# Mutating an antibody against a DUF3006 domain-containing protein

Target, a DUF3006 domain-containing protein from Bacillaceae: MNKYTVDRFEGNLVILLKKGDESIQKELSKEYFPDELQEGDIVRKYTKNGNFRYEVLAEETKNRKTTADNLLEKIKRKNNTEEGD

Starting antibody Fv, with VH and VL each numbered sequentially: VH: QVQLVQSGAEVKKPGSSVKVSCKASGGTFGYGLVSWVRQAPGQGLEWMGWIAFHSGTTNYAQKFQGRVIITADESSNTAYMELNSLKSEDTAVYYCAKREYTDSDDEDDDTYEIKNIWGQGTMVTVSS VL: DIVLTQTPLSLPVSLGDQASISCRSSQSLLNSYGNTHLHWYLQKPGQSPKLLIYKVSNRASGVPDRFSGSGSGTDFTLKISRVEAEDLGVYFCSQEDTNGRWTFGAGTKLELK

Backbone model:
């Protein structure tokens, strides 16, 4: 059930931080992940035929980006006064 | 438990090539990298390169670039290392090895154990 | 390129002795995200190498607690608190970089006096 955020790429490694407790870190080769993996993606381990990989949780990744965009728009409105709101 | 089983010993002449196989038994290779390491008699260990088993991506040590070809065959669950233009100094035991992370069965457990799995080694002797 | 230098290259012991093996790296093995991929292997005659210690100080499964690893940065140590006959062989330190390249020390032969 643990979910991870892709923190960064280091050579052939993906560095993960546990969602909700960033003191917990994982390092795994890129082969465990889909080819289109990006920083900020939310991933979870899954097992098929005795072999584990990680999958991107598309809905949660989308929701995180939407929250970040909404926060950025609020900051822009505050900084530019309320002319356009 | 996964084991790596290598092909048998070979005697080769200078200038020829050798192709050593490494088959996963008791399971599959899974994900991650499969490395090849050699050891000349009485000498230390020398990393030759790796292959990402499923993608076929390779990375070779500079010393072997141009002479080594590492391949994988998913249908036979086997990795291969081919060394060309053999010389007497290529006489060595050749190992395949895989780092494998072993997670607990509990998905909420964030600990994991790093395990290197090595084949039994393949002696390649290069002599006239 | 990283060079690992092991000392001593030969370590004669009596059974029951404490043994200590050093591995020094030409540059720091502490990576940018706080990990150190320094490992120790034992190779017995006629066998493939077997992992003893991973990431400086973690014992691999089935490795007795008389084996311990320590160190940081460039200097690392493997200790055996009480050498047993099954511990004889050649010890290698190794490191792995973020691109999956492995480097090995030259080895330390632990042998009877």
């Amino acid at each position: 059930m643990n979910k991870y955020t892709v923190d960064r790429f280091e050579g052939n490694l993906v560095i993960l931080l546990k969602k909700g407790d960033e003191s917990i870190q994982k390092e795994l080769s890129k082969e465990y992940f889909p080819d289109e993996l990006q920083e900020g993606d939310i991933v979870r381990k899954y097992t098929k035929n005795g072999n584990f990989r990680y999958e991107v949780l598309a809905e949660e990744t989308k929701n995180r980006k939407t929250t970040a965009d909404n926060l950025l728009e609020k900051i822009k409105r505050k900084n530019n006064t309320e002319e356009g709101d | 438990q996964v084991q790596l089983v290598q092909s048998g010993a070979e005697v080769k002449k200078p200038g020829s090539s050798v192709k050593v196989s490494c088959k996963a038994s008791g399971g599959t290779f899974g994900y991650g990298l499969v490395s090849w390491v050699r050891q000349a008699p009485g000498q230390g260990l020398e990393w030759m390169g790796w292959i990402a088993f499923h993608s076929g991506t390779t990375n070779y040590a500079q010393k072997f670039q141009g002479r080594v070809i590492i391949t994988a065959d998913e249908s036979s669950n086997t990795a291969y290392m081919e060394l060309n233009s053999l010389k007497s100094e290529d006489t060595a035991v050749y190992y395949c090895a895989k780092r494998e992370y072993t997670d607990s069965d509990d998905e909420d457990d964030d600990t994991y154990e790093i395990k290197n799995i090595w084949g039994q080694g393949t002696m390649v002797t290069v002599s006239s | 390129d990283i060079v690992l230098t092991q000392t001593p290259l030969s370590l004669p012991v009596s059974l029951g002795d404490q043994a200590s093996i050093s591995c020094r790296s030409s540059q720091s093995l502490l990576n940018s995200y706080g990990n150190t991929h320094l490992h120790w292997y034992l190779q017995k005659p006629g066998q493939s190498p077997k992992l003893l210690i991973y990431k400086v100080s973690n014992r691999a499964s089935g490795v007795p607690d008389r084996f311990s690893g320590s160190g940081s940065g460039t200097d690392f140590t493997l200790k055996i608190s009480r050498v047993e006959a099954e511990d004889l062989g050649v010890y290698f330190c190794s490191q792995e970089d973020t691109n999956g390249r492995w480097t090995f020390g030259a080895g330390t032969k632990l042998e009877l006096k």

All structures and binding outcomes here were predicted by computation, and none was measured.

## Round 1

With VH D103G/D108S and VL T98L, the antibody was predicted to bind far worse than the starting design, which remained the reference. VH D103 had formed a salt bridge with target K45, and VH D108 a backbone hydrogen bond to target N2. VL T98 had rested against target E10 and L13. Lost charge pairing or crowding by leucine may have mattered, but the variant could not be placed reliably on the target.

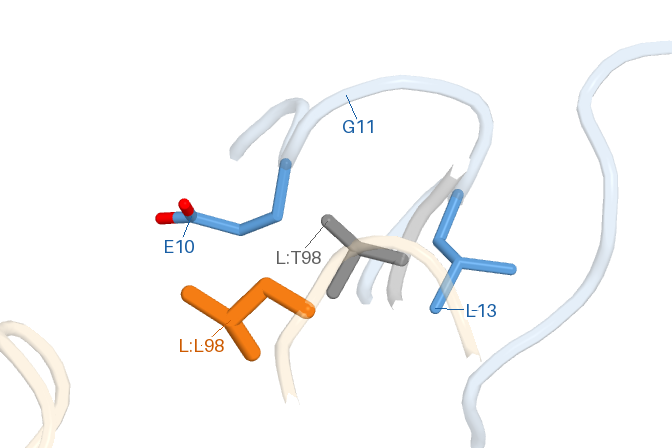
VL T98L beside target E10, G11 and L13, with the old side chain gray, the new one orange and target residues blue. Only one of the repeated predictions is pictured each time, with dashes for its possible hydrogen bonds; the discussion ignores those that don't recur across predictions.

## Round 2

VH G30S/Y112D and VL H37N were expected to help, and this variant became the reference. In CDR-H3, VH Y112 had only grazed target K26 and E27, whereas aspartate formed a salt bridge with that lysine. VL N37 kept histidine's hydrogen bond to target E27, and VH S30 stayed marginal. VH F29 gained a backbone hydrogen bond to target N51, and VH Y31 met target F52. The new charge pair was a plausible contributor, though never tested alone.

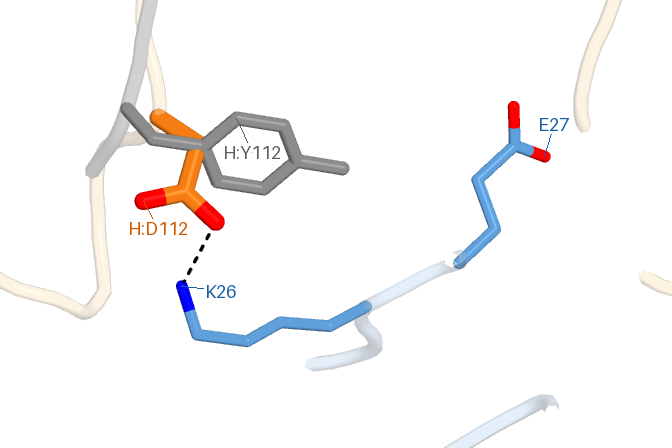
VH Y112D with target K26 and E27.

## Round 3

Predicted binding was far worse after VH S55D/R99H/D106E. VH S55 had lain at the edge of contact with target E31, and aspartate put a negative charge beside that glutamate, suggesting repulsion. VH H99 only brushed target Y32, and neither acid at VH 106 made a lasting contact. The backbone hydrogen bond to target Y32 also shifted from VH G32 to VH Y31.

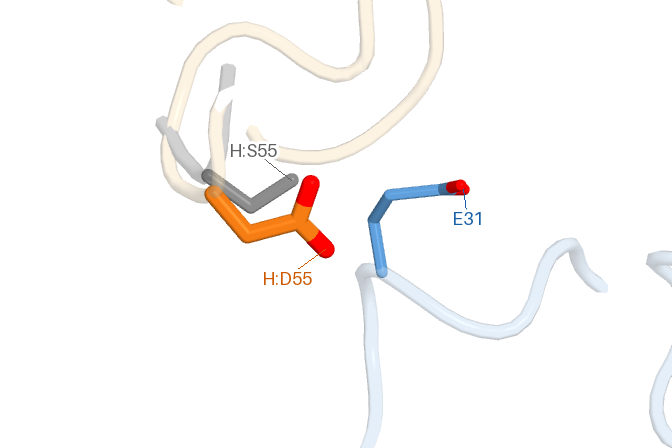
VH S55D with target E31.

## Round 4

The combination of VH F29Y and VL Y33M/N99I was predicted to bind worse. In CDR-L1, VL Y33 had lain across target E10, I15, Q25 and E27, also hydrogen bonding to Q25 and E27. Methionine, lacking the ring and hydroxyl, retained only the packing against target I15. VL I99 traded a hydrogen bond to the target N12 backbone for contact with target G11, while VH Y29 kept its backbone bond. The VL losses seemed the likelier cause.

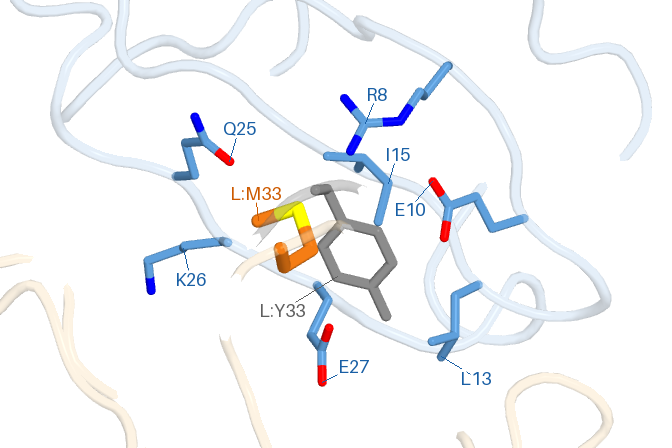
VL Y33M among target E10, I15, Q25 and E27.

## Round 5

VH T28K/A52F with VL T98A was expected to hurt greatly. VH K28 lost threonine's hydrogen bond to target N51. VL A98 kept the backbone pairing with target N12 but no longer reached the hydrophobic target L13. The larger VH F52 touched target N12 as well as E31, and backbone bonds from CDR-H1 rearranged. The added contact apparently did not make up for what was disturbed.

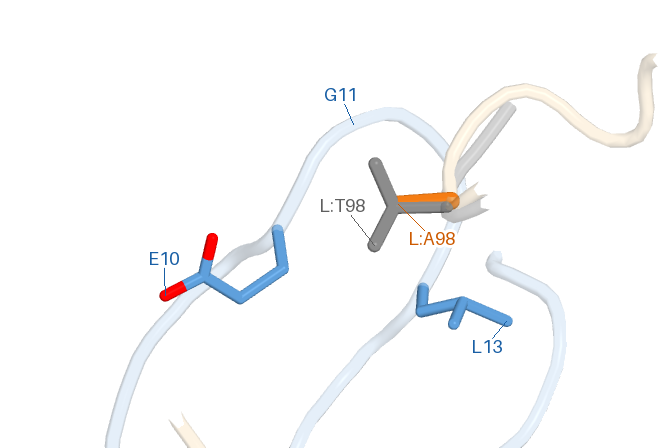
VL T98A near target E10, G11 and L13.

## Round 6

The variant carrying VH S30R/D103Y and VL Y33F was predicted to bind much worse. It lacked both the VH carboxylate that had paired with target K45 and the VL hydroxyl suited to bonding with target E27. It also put a long, positive side chain where VH S30 had skimmed target Y32 and N51. No dependable complex emerged to show which change mattered.

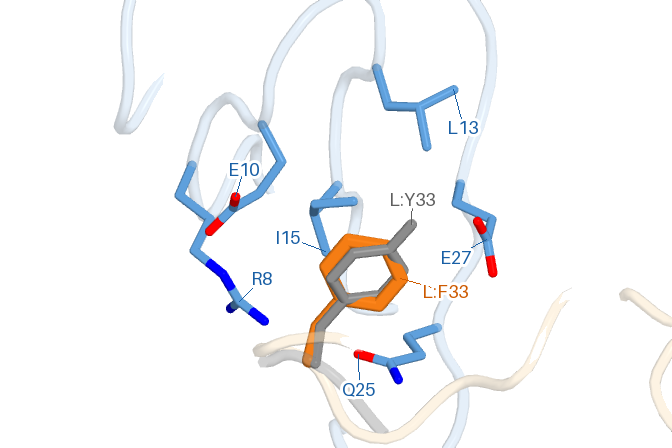
VL Y33F with target E10, I15, Q25 and E27.

## Round 7

Together, VH S30E and VL Y33A/T98D were expected to hurt severely. Alanine removed the broad ring of VL Y33, and aspartate brought a negative charge to VL 98, which had sat against target E10 and L13. Lost packing and repulsion were reasonable suspects, although the new binding geometry was too uncertain to check.

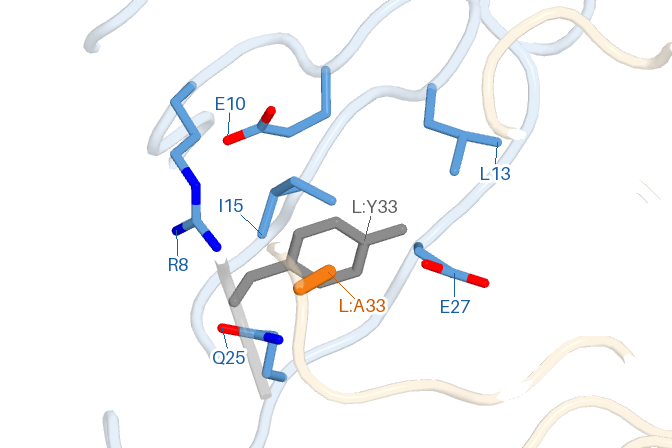
VL Y33A with target E10, I15, Q25 and E27.

## Round 8

For VH W50S/D103Y/D109W, the prediction was far worse binding. VH W50 had leaned on target N12, VH D103 had paired with target K45, and VH D109 had made a backbone hydrogen bond to target K26. Removing one aromatic and replacing acids with others might have reshaped the binding surface, but no trustworthy arrangement was found.

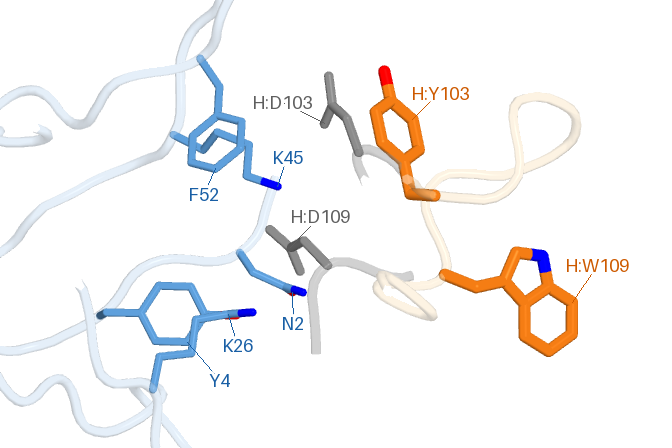
VH D103Y/D109W, overlaid on the reference's pose, with target N2, Y4, K26, K45 and F52.

## Round 9

VH S30D and VL N31D/N99D were predicted to make binding much worse. VH S30 and VL N31 had made only glancing contacts, the latter with target E27, while VL N99 had bonded to the target N12 backbone. Aspartate resembles asparagine in shape but lacks its hydrogen bond donor, and its charge may have repelled the target's acids. The new contacts could not be resolved.

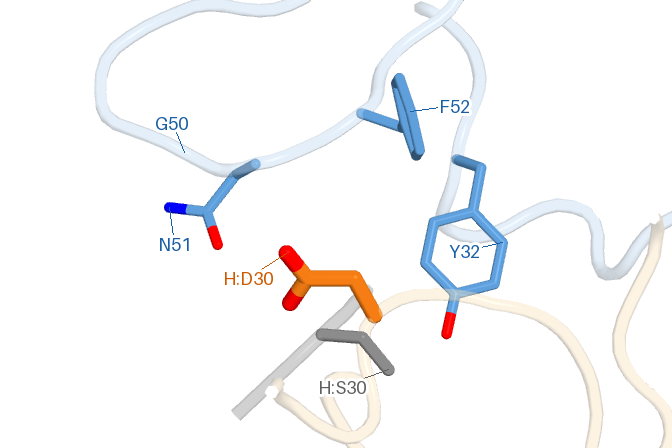
VH S30D near target Y32, G50, N51 and F52.

## Round 10

Introducing VH A52K/D103M and VL T98F was expected to hurt badly. VH A52 had nestled against target E31, so lysine offered a complementary charge there, at the price of bulk. Meanwhile, VH M103 could not form a salt bridge with target K45, and VL F98 may have fitted poorly beside target E10 and L13. Without a credible model of the complex, the cause stayed open.

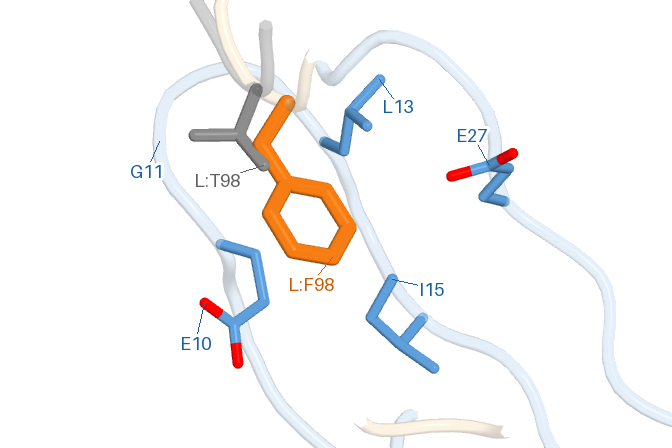
VL T98F with target E10, G11, L13, I15 and E27.

## Round 11

With VH F29W/G32A/W50Y, the antibody was predicted to bind better and became the reference. VH W29 and A32 preserved the backbone hydrogen bonds to target N51 and Y32, respectively. VH Y50 touched target N12 more lightly than tryptophan had, and VH Y31 and Y101 lost some packing. The contacts therefore did not explain the gain. Alanine, being less flexible than glycine, may have steadied CDR-H1.

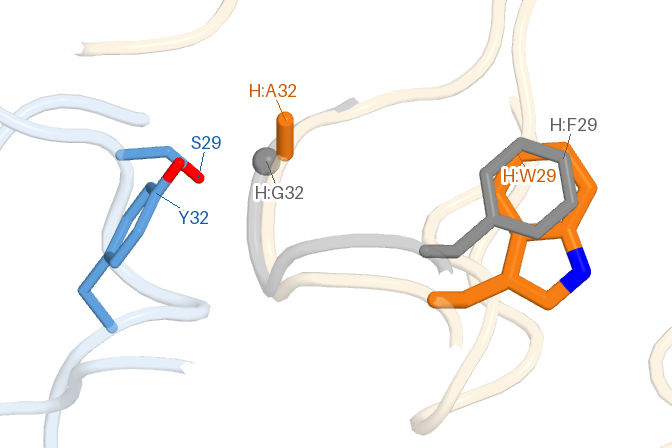
VH F29W/G32A with target S29 and Y32.

## Round 12

VH L33I/D108N plus VL N35S was predicted to bind far worse than the new reference. VH I33 settled against target E31, and VH N108 gained a backbone hydrogen bond to target N2. The shorter VL S35 still bonded to target E27 but stopped packing against it. VH T28, W29 and A32 lost their backbone bonds to target N51 or Y32, suggesting that a disturbed CDR-H1 outweighed the local gains.

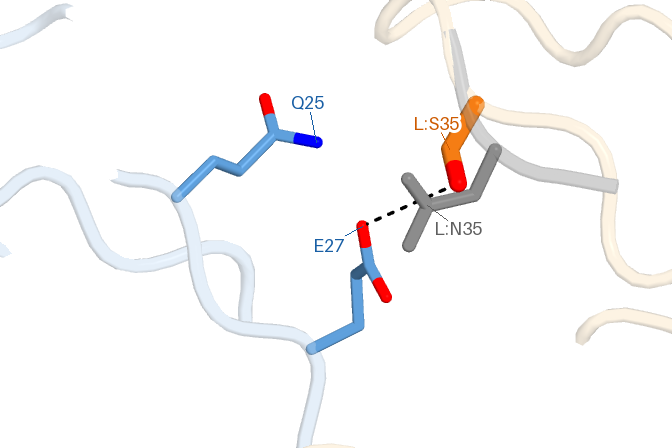
VL N35S beside target Q25 and E27.

## Round 13

As a set, VH S55R/D112A and VL Y33S were expected to hurt. Where VH S55 had hydrogen bonded to target E31, arginine formed salt bridges with target E31 and D35, but also approached the positive target R53. VH A112 gave up the salt bridge with target K26. VL S33 bonded to target E27 without tyrosine's packing, and VL K55 lost its bridge to that glutamate. New charge pairs seemingly could not cover these losses.

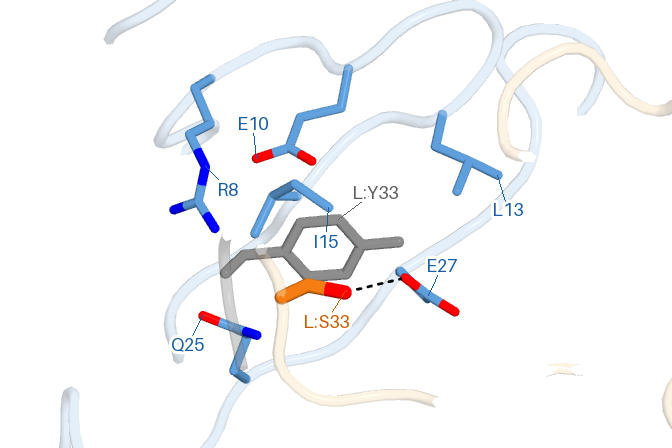
VL Y33S among target E10, I15, Q25 and E27.

## Round 14

Worse binding was predicted for VH A32G/D108E with VL Y33T. The restored VH G32 kept its backbone bond to target Y32, and VH 108 still had no stable partner. VL T33 retained packing against target I15 and Q25 and a hydrogen bond to target E27, but covered less than tyrosine. That smaller footprint may have contributed, as may the backbone bonds lost by VH T28 and VL S32.

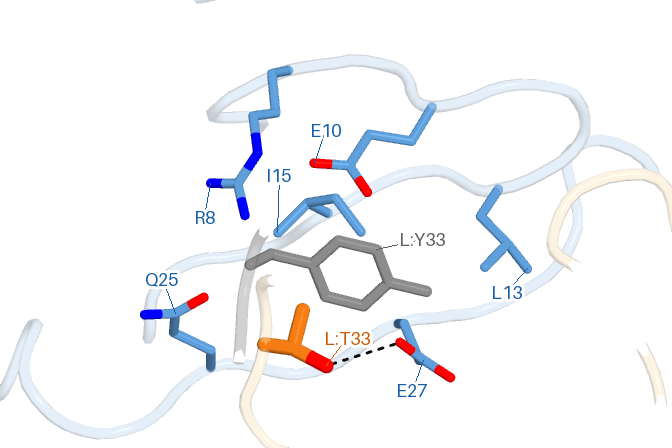
VL Y33T with target E10, I15, Q25 and E27.

## Round 15

VL S32V/Y33H/N99F was expected to hurt greatly. Valine removed the hydroxyl that had bonded to target E10, histidine offered a smaller ring over target I15, and phenylalanine could not reproduce asparagine's bond to the target N12 backbone. These losses were plausible causes, but the variant's position on the target remained uncertain.

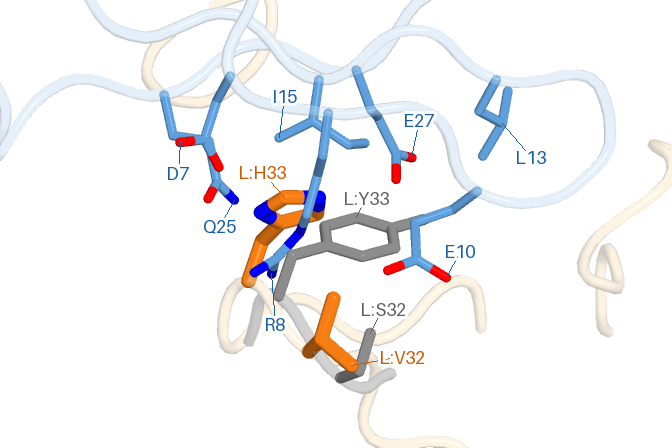
VL S32V/Y33H, overlaid on the reference's pose, with target R8, E10, I15, Q25 and E27.

## What the predictions favored

The best design came from round 11 and carried VH F29W/G30S/G32A/W50Y/Y112D and VL H37N. It was predicted to bind better than the start, with moderate confidence in its modelled interface.

Its sequence: VH: QVQLVQSGAEVKKPGSSVKVSCKASGGTWSYALVSWVRQAPGQGLEWMGYIAFHSGTTNYAQKFQGRVIITADESSNTAYMELNSLKSEDTAVYYCAKREYTDSDDEDDDTDEIKNIWGQGTMVTVSS VL: DIVLTQTPLSLPVSLGDQASISCRSSQSLLNSYGNTNLHWYLQKPGQSPKLLIYKVSNRASGVPDRFSGSGSGTDFTLKISRVEAEDLGVYFCSQEDTNGRWTFGAGTKLELK

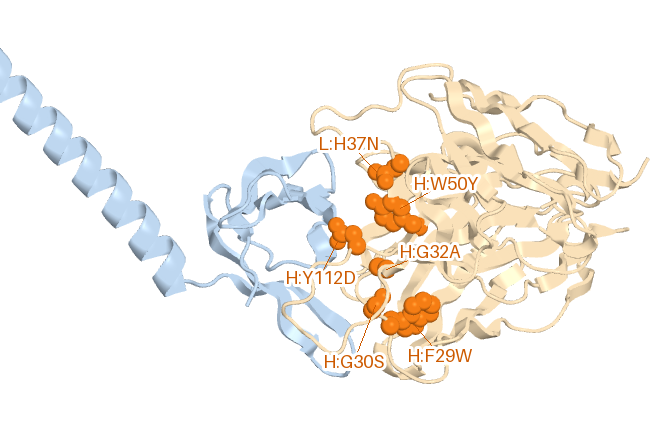
The final complex, with the target pale blue, the antibody pale orange and side chains that differ from the start as orange spheres.

Because mutations always came in groups, preferences at single positions remained inferences. On VL, the predictions favored hydrogen bond donors and positive charge facing the target's acids: S32 at target E10, and N35, N37 and K55 around target E27. VL Y33 combined broad aromatic packing with hydrogen bonding, the compact VL T98 fitted against target E10 and L13, and the amide of VL N99 held the target N12 backbone. Every variant that replaced VL Y33, T98 or N99 was predicted to bind worse.

On VH, the predictions favored an acid at 112 facing target K26, small A52 and neutral S55 beside target E31, and aromatic Y31 and Y101 against target Y32 and L28, respectively. They also favored a CDR-H1 that kept its backbone bonds to target N51 and Y32. Keeping VH D103 looked prudent, since all variants without it fared far worse, although its salt bridge was not among the final contacts.

The changes to avoid, on this computed evidence, were placing acids near target E10, E27 or E31, swapping hydrogen bonding side chains for hydrophobic ones, and gaining new contacts at the expense of the existing CDR-H1 and CDR-L1 interactions.